Substitutions in a nanobody against thioredoxin

The target is thioredoxin from Eubacteriales: MKYLTITTETFQDVLDKADKPVLIDFWASWCGPCRMLGPVVEELAEKHSDKVIVGKVNVDEEPELAAKFNVMTIPTLIVFKDGQVTNTSVGVKTEQEILDLL

The starting nanobody, numbered sequentially along the chain: QVQLVESGGGLVQAGGSLRLSCAASGNTRNIIIMGWYRQTPGSQRELVATIEVEGGSFAGNTNYVDSVKGRFTISGDNAKNTVYLQMSSLKPEDTAVYYCNLRKLNPEEEGVSLYWGQGTQVTVSS

Modelled complex:
């Protein structure tokens, strides 16, 4: 398993320690489109671990993080570089579309 | 866009009952789930109950947090785009702001959009 489960308590530490872009997938178990995107994100985490840190935030378990980033539609992908949001993408995406966000 | 209006909150003695209502208006196509969350000061919102839409009606699966099973019932009225939370055998620990939640499929974004009401206070006294 090459992705992190991110919580409200661990979020800032993940960003502070990152030496490469952090891609975060905001999702929920009841969300059909989220289940379509999940495997793509997980495969990207396996194939590109040298270029990106991949994490997942469950919005049911971490509502404060979802609110912090105004996540109103899921799945939402957010890319962080040096602790700052650099890209956001809403909805199901292909592997190449995700790589283009990095 | 969707607007959610909660009603039915108030003060009730332990052992009593309340019925919360949540009316949805606006673009109510493609609703997949409606539900209730609650929040006390200093805590995150917690799921209370959900009802899924099946066959275009509020006749799908229901889910409840363990602490309310057997005491709370979620139901819906499709004609009014309204869901209800019937709360019985209320306890002081049920005191919270109750928020209605609506989830709808958003085909243009290939995702699910979430909408929230402004909340209604329920206070259960000893």
């Amino acid at each position: 398993m090459k992705y992190l489960t991110i919580t409200t308590e661990t979020f800032q530490d993940v960003l502070d320690k990152a030496d490469k872009p952090v891609l975060i997938d905001f999702w929920a178990s009841w969300c059909g489109p989220c289940r379509m995107l999940g495997p793509v994100v997980e495969e990207l985490a396996e194939k590109h671990s040298d270029k990106v840190i991949v994490g997942k935030v469950n919005v049911d378990e971490e509502p404060e993080l979802a609110a912090k980033f105004n996540v109103m539609t899921i799945p939402t992908l957010i890319v962080f570089k040096d602790g700052q949001v650099t890209n956001t993408s809403v909805g199901v995406k292909t592997e190449q579309e995700i790589l283009d966000l990095l | 866009q969707v607007q959610l209006v909660e009603s039915g909150g108030g003060l009730v003695q332990a052992g009593g009952s309340l019925r919360l209502s949540c009316a949805a208006s606006g673009n109510t196509r493609n609703i997949i789930i409606m539900g209730w969350y609650r929040q006390t000061p200093g805590s995150q919102r917690e799921l209370v109950a959900t009802i899924e839409v099946e066959g275009g009606s509020f006749a799908g699966n229901t889910n409840y947090v363990d602490s309310v099973k057997g005491r709370f019932t979620i139901s819906g009225d499709n004609a009014k785009n309204t869901v209800y939370l019937q709360m019985s055998s209320l306890k002081p620990e049920d005191t919270a702001v109750y928020y209605c939640n609506l989830r709808k499929l958003n085909p243009e974004e290939e995702g699910v959009s979430l909408y929230w009401g402004q909340g209604t206070q329920v206070t259960v006294s000893s």

All structures and effects described here come from computation, and none has been measured in an experiment.

1. With L105Y in CDR3, predicted affinity rises. The leucine has no consistent contact with the target, whereas the tyrosine rests against target P33. Aromatic rings pair well with proline rings, which probably explains the gain. This mutant becomes the parent sequence.

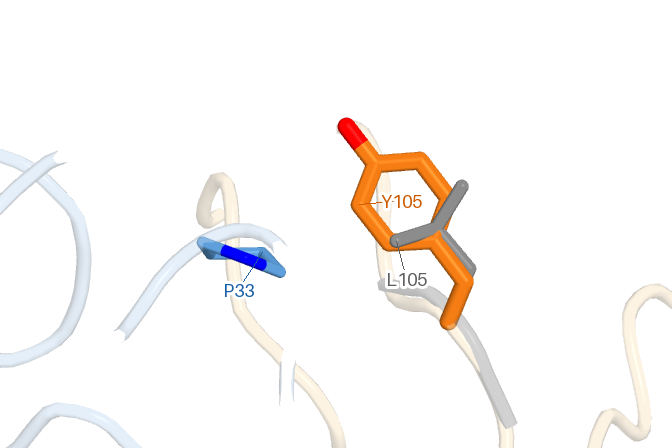
L105Y beside target P33, with the old side chain in gray, the new one in orange and target residues in blue. In every panel, a dashed line is a polar contact in that particular model; the description keeps to bonds found in a majority of the models.

2. The CDR3 combination G111R, S113V and L114R is predicted to be severely damaging. In the parent sequence, G111 grazes target P33, T73, I74 and P75, and S113 hydrogen-bonds to target T73. L114 lies against target W30 and I74, with a backbone hydrogen bond to target M72. The mutant cannot be placed reliably, so its contacts are unknown, but long, charged arginines seem ill suited to such a nonpolar surface.

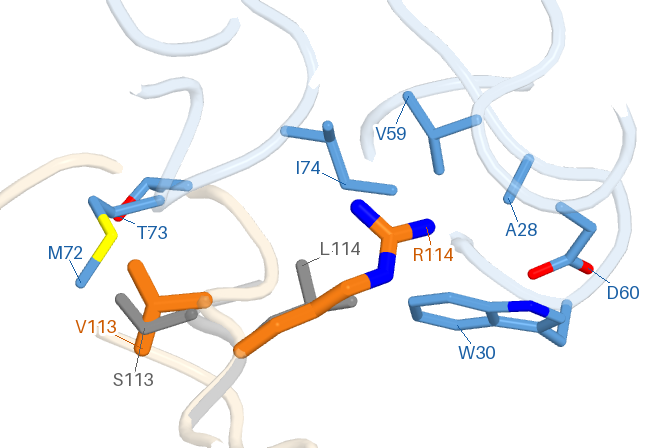
L114R and S113V overlaid on the parent's pose, near target W30, D60, M72, T73 and I74.

3. Making E109G and E110G together in CDR3 sends predicted affinity sharply down. In the parent, E109 touches target V90, while E110 touches target V92 and pairs with its backbone. Again there is no trustworthy model of the complex. Adjacent glycines may leave the loop too flexible, besides removing side-chain contact.

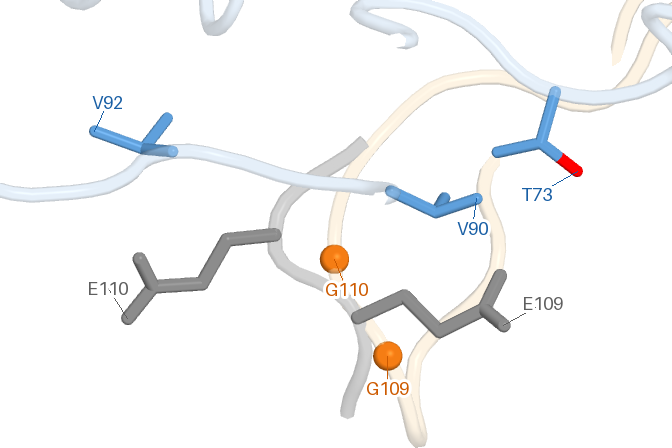
E109G and E110G with target T73, V90 and V92.

4. For E110R with S113Y, the modelled interface deteriorates badly. R110 keeps the glutamate's contacts with target V92, but Y113 leans on target T73 without the serine's hydrogen bond. Binder L114 gains side-chain contact with target M72, while binder V112 loses target C31. The charge reversal, the bulky ring or both could be responsible.

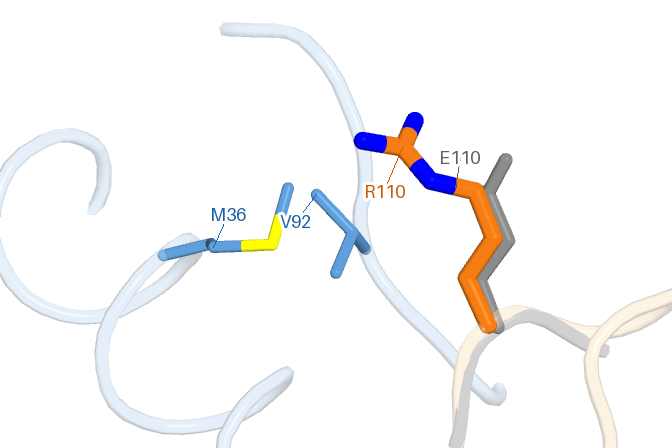
E110R near target M36 and V92.

5. G111D plus L114F is predicted to diminish binding greatly. D111 presses against target T73, F114 adds contact with target M72 and T73, and binder I32 reaches target W30. However, binder E109 leaves target V90, and E110 loses its backbone hydrogen bond to target V92. A carboxylate in the glycine's close quarters may displace this part of the loop, though the phenylalanine could contribute too.

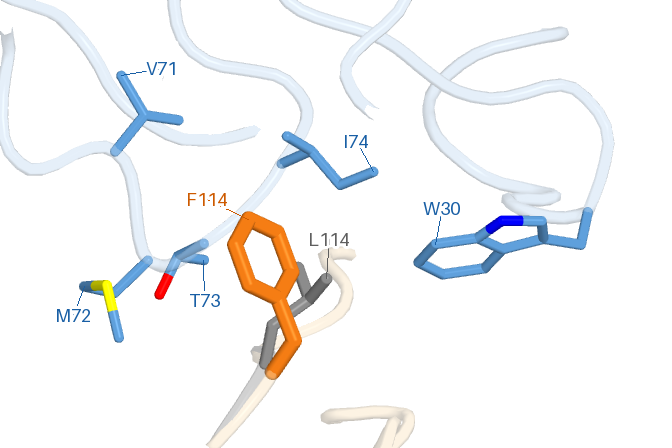
L114F among target W30, V71, M72, T73 and I74.

6. Pairing E52D in CDR2 with G111A has a positive predicted effect. Position 52 makes no lasting target contact with either side chain. A111 keeps the glycine's light contacts and also brushes target V90 and G91, although binder E109 loosens from V90. A methyl group could fill a little space and stiffen the loop, but neither substitution is tested alone. Both enter the parent sequence.

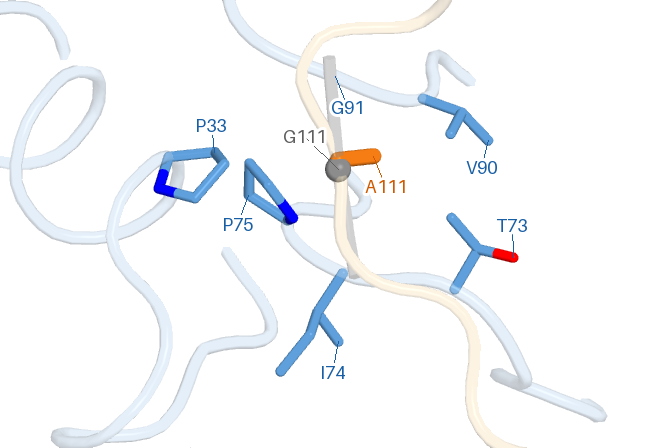
G111A with target P33, T73, I74, P75, V90 and G91.

7. I33S in CDR1, together with E110N and S113H, is predicted to boost binding. S33 gives up the isoleucine's contact with target W30. N110 retains the interactions with target V92 and adds target P33, while H113 both hydrogen-bonds to target T73 and rests against it. Binder framework residue Y37 gains a hydrogen bond to target D60, and L114 gains side-chain contact with target M72. Histidine's ability to combine a polar bond with ring contact may help, but the credit cannot be divided. All three substitutions are carried forward.

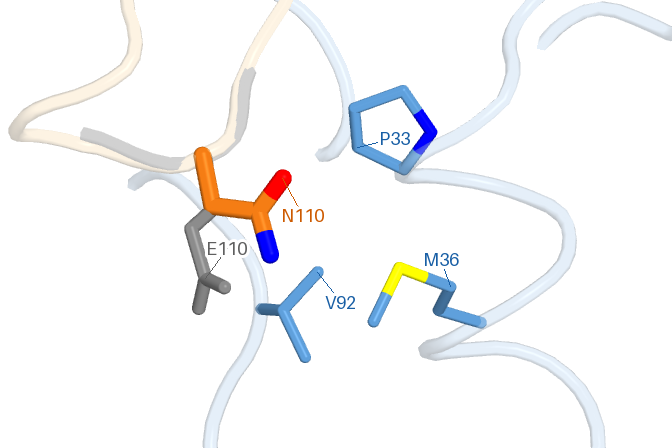
E110N near target P33, M36 and V92.

8. N110L is predicted to be tolerated, with little change either way. Leucine keeps the side-chain contact and backbone hydrogen bond with target V92. It loses target P33, and binder V112 loses target C31, so those contacts appear dispensable here. The parent sequence keeps N110.

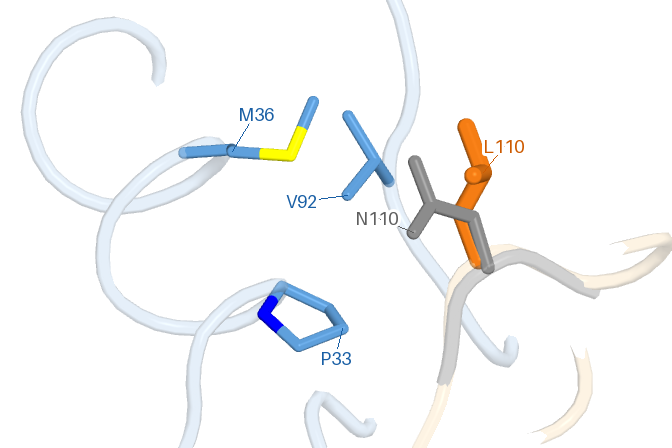
N110L near target P33, M36 and V92.

9. Predicted affinity falls steeply with the CDR3 pair V112M and L114P. Like valine, M112 touches target W30, C31 and P33 and pairs with the backbone of target I74. P114 still meets target W30, but it has no amide hydrogen to donate, and both the backbone bond and the side-chain contact with target M72 disappear. Binder Y37 also loses target D60, and N110 loses target P33. The broken backbone pairing is a plausible cause, though the longer methionine may share the blame.

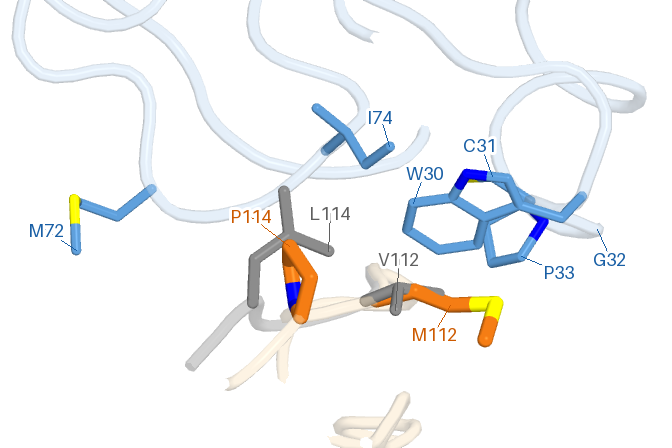
V112M and L114P with target W30, C31, P33, M72 and I74.

10. Combining R103K in CDR3 with L114F gives a negative predicted effect. Lysine touches target W30 as arginine does, and F114 keeps the leucine's contacts while adding target I74. Elsewhere, binder Y37 loses its bond to target D60 and V112 loses target C31. Arginine's flat guanidinium group may suit tryptophan better, or the phenyl ring may shift the loop.

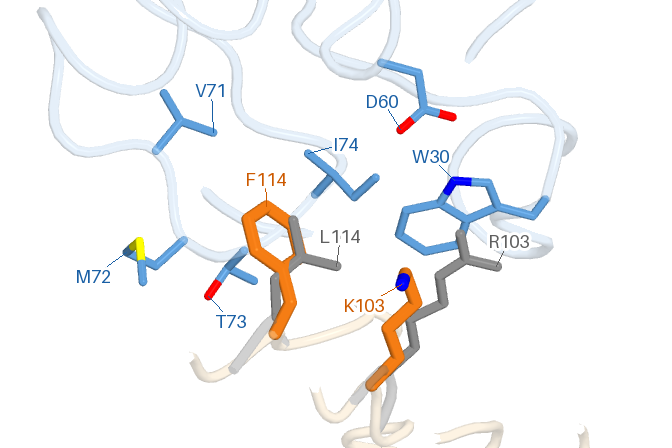
L114F and R103K with target W30, D60, M72, T73 and I74.

11. L114I leaves predicted affinity about level. Isoleucine preserves the contacts with target W30 and M72, including the backbone bond, and adds target I74, while binder H113 loses its hydrogen bond to target T73. A similarly sized aliphatic residue appears to serve equally well. L114 stays in the parent sequence.

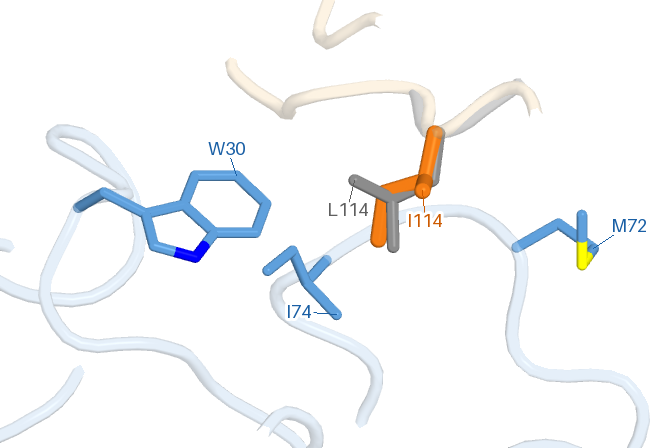
L114I with target W30, M72 and I74.

12. Under R103K, E109L and H113Y, the modelled interface deteriorates markedly. K103 stays on target W30, and L109, like the glutamate, only skims target V90, G91 and V92. Y113 touches target T73 without hydrogen-bonding to it, and the Y37 bond to target D60 and V112 contact with target C31 both go. Mutant 11 loses the T73 bond at no evident cost, so that loss alone is an unlikely explanation. Tyrosine's bulk, also present in mutant 4, may matter, as may the lysine.

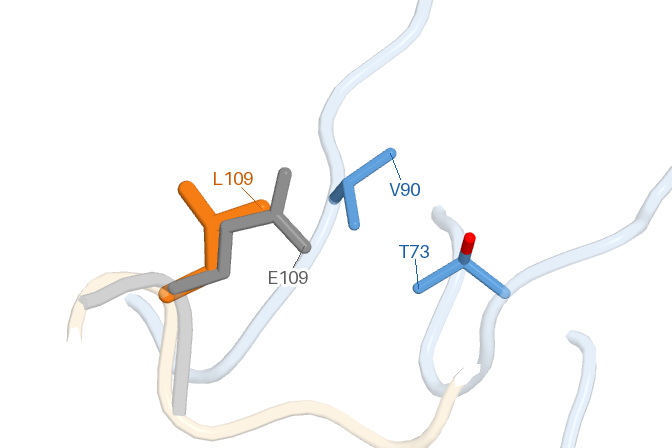
E109L near target T73 and V90.

13. The predicted effect of E109H is neutral. The glutamate's glancing contacts give way to a backbone hydrogen bond with target V92, and the contacts do not explain why this brings no gain. The negative charge seems unnecessary, but the parent sequence retains E109.

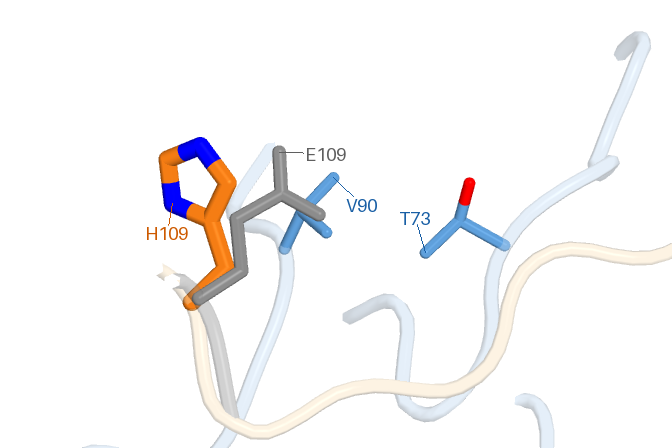
E109H near target T73 and V90.

14. Together, R103K, A111S and L114Y are predicted to be highly damaging. K103 and S111 reproduce the contacts of the residues they replace. Y114 adds contact with target I74 and a hydrogen bond to the backbone of target V71, and binder H113 bonds to the backbone of target M72. As in the other R103K mutants, Y37 loses target D60 and V112 loses target C31. The new hydrogen bonds may come at the price of a poorer overall fit.

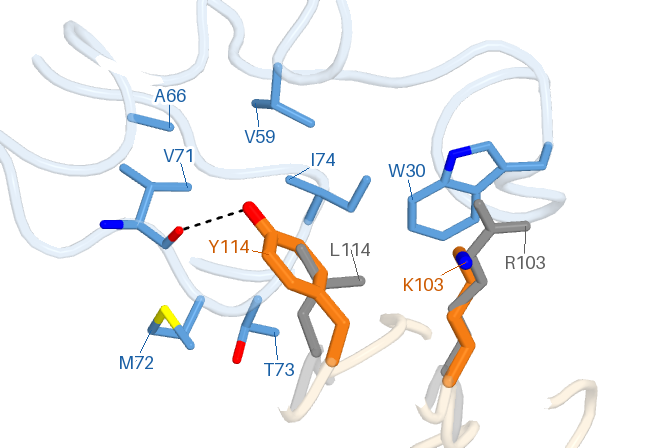
L114Y and R103K with target W30, V59, V71, M72 and I74.

15. With N110D, the modelled interface is about as good as before. Aspartate loses target P33 but keeps the side-chain contact and backbone bond with target V92. Taken with mutant 8, this suggests that the backbone matters more here than the side chain. The parent sequence is unchanged.

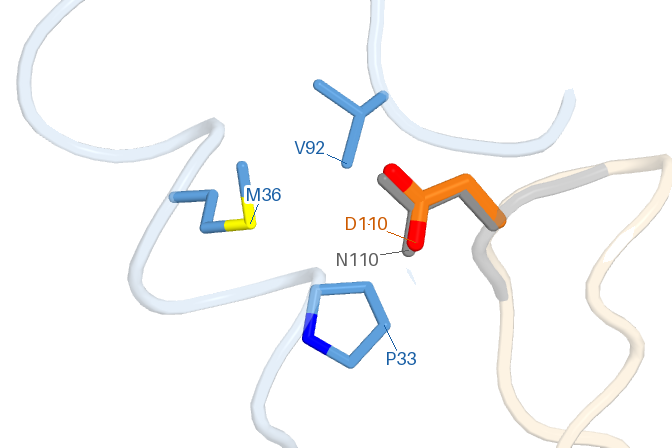
N110D near target P33, M36 and V92.

16. V112A with L114G causes a large fall in predicted affinity. Both backbone hydrogen bonds survive, but A112 no longer reaches target P33, and G114 has no side chain to lay against target W30 and M72. Binder Y37 loses target D60 and N110 loses target P33. A new salt bridge from R103 to target D60 and a bond from H113 to the target M72 backbone apparently cannot replace the lost hydrophobic contact.

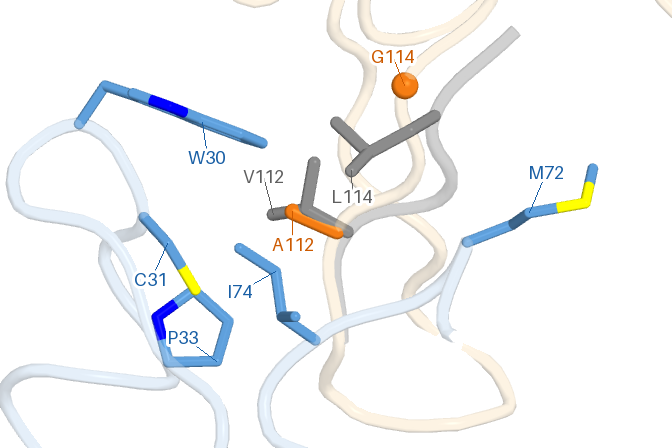
V112A and L114G with target W30, C31, P33, M72 and I74.

17. Y105Q, V112A and L114M have a strongly negative predicted effect in combination. Q105 only grazes target P33, A112 loses target C31 and P33, and binder N110 also leaves P33. M114 keeps the leucine's contacts and adds target V59, while binder I32 meets target W30 and R103 forms a salt bridge with target D60. Uncovering the target proline probably outweighs these additions.

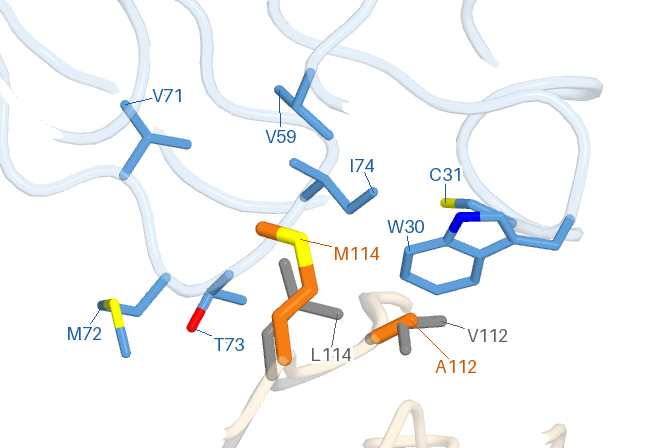
V112A and L114M with target W30, C31, V59, M72 and I74.

18. A111T is predicted to diminish binding. Where alanine fits lightly, the branched threonine bears on target T73, and binder N110 loses both its backbone bond and its side-chain contact with target V92. L114 trades side-chain contact with target M72 for I74, and H113 gains a bond to the target M72 backbone. The V92 bond is also lost with D111 in mutant 5, which suggests that larger residues here push the loop off its seat.

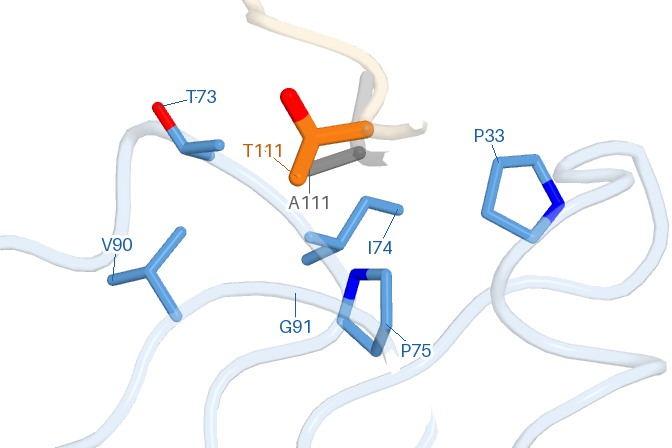
A111T with target P33, T73, I74, P75, V90 and G91.

The best design overall is mutant 7, which carries I33S, E52D, L105Y, E110N, G111A and S113H. Its complex is modelled with confidence, and its predicted binding is far better than that of the starting nanobody.

Final sequence: QVQLVESGGGLVQAGGSLRLSCAASGNTRNIISMGWYRQTPGSQRELVATIDVEGGSFAGNTNYVDSVKGRFTISGDNAKNTVYLQMSSLKPEDTAVYYCNLRKYNPEENAVHLYWGQGTQVTVSS

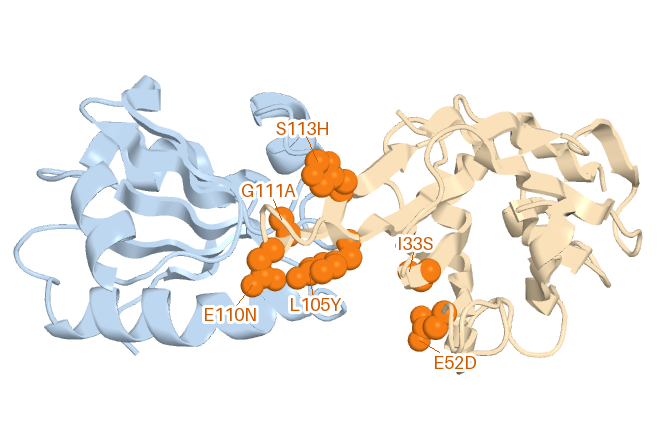
The final complex, with the target in pale blue, the binder in pale orange and side chains that differ from the start as orange spheres.

Against this target, the predictions favor a CDR3 that pairs its backbone with the target while covering the nonpolar surface around target W30 and P33. Binder positions 110, 112 and 114 make the backbone bonds, to target V92, I74 and M72 respectively. The preferred side chains are tyrosine at 105 against target P33, a small residue such as alanine at 111, valine at 112, and leucine or isoleucine at 114. R103 against target W30 and H113 against target T73 are worth keeping, although neither is changed in isolation. In the framework, Y37 bonds to target D60, while Q44 and R45 meet the target around P63. There is latitude at 109 (glutamate or histidine) and 110 (asparagine, leucine or aspartate).

The predictions argue most directly against threonine at 111. On evidence from combined substitutions only, they also disfavor charged residues at 111, paired glycines at 109 and 110, lysine at 103, alanine or methionine at 112, tyrosine at 113, and proline, glycine, arginine or aromatic residues at 114.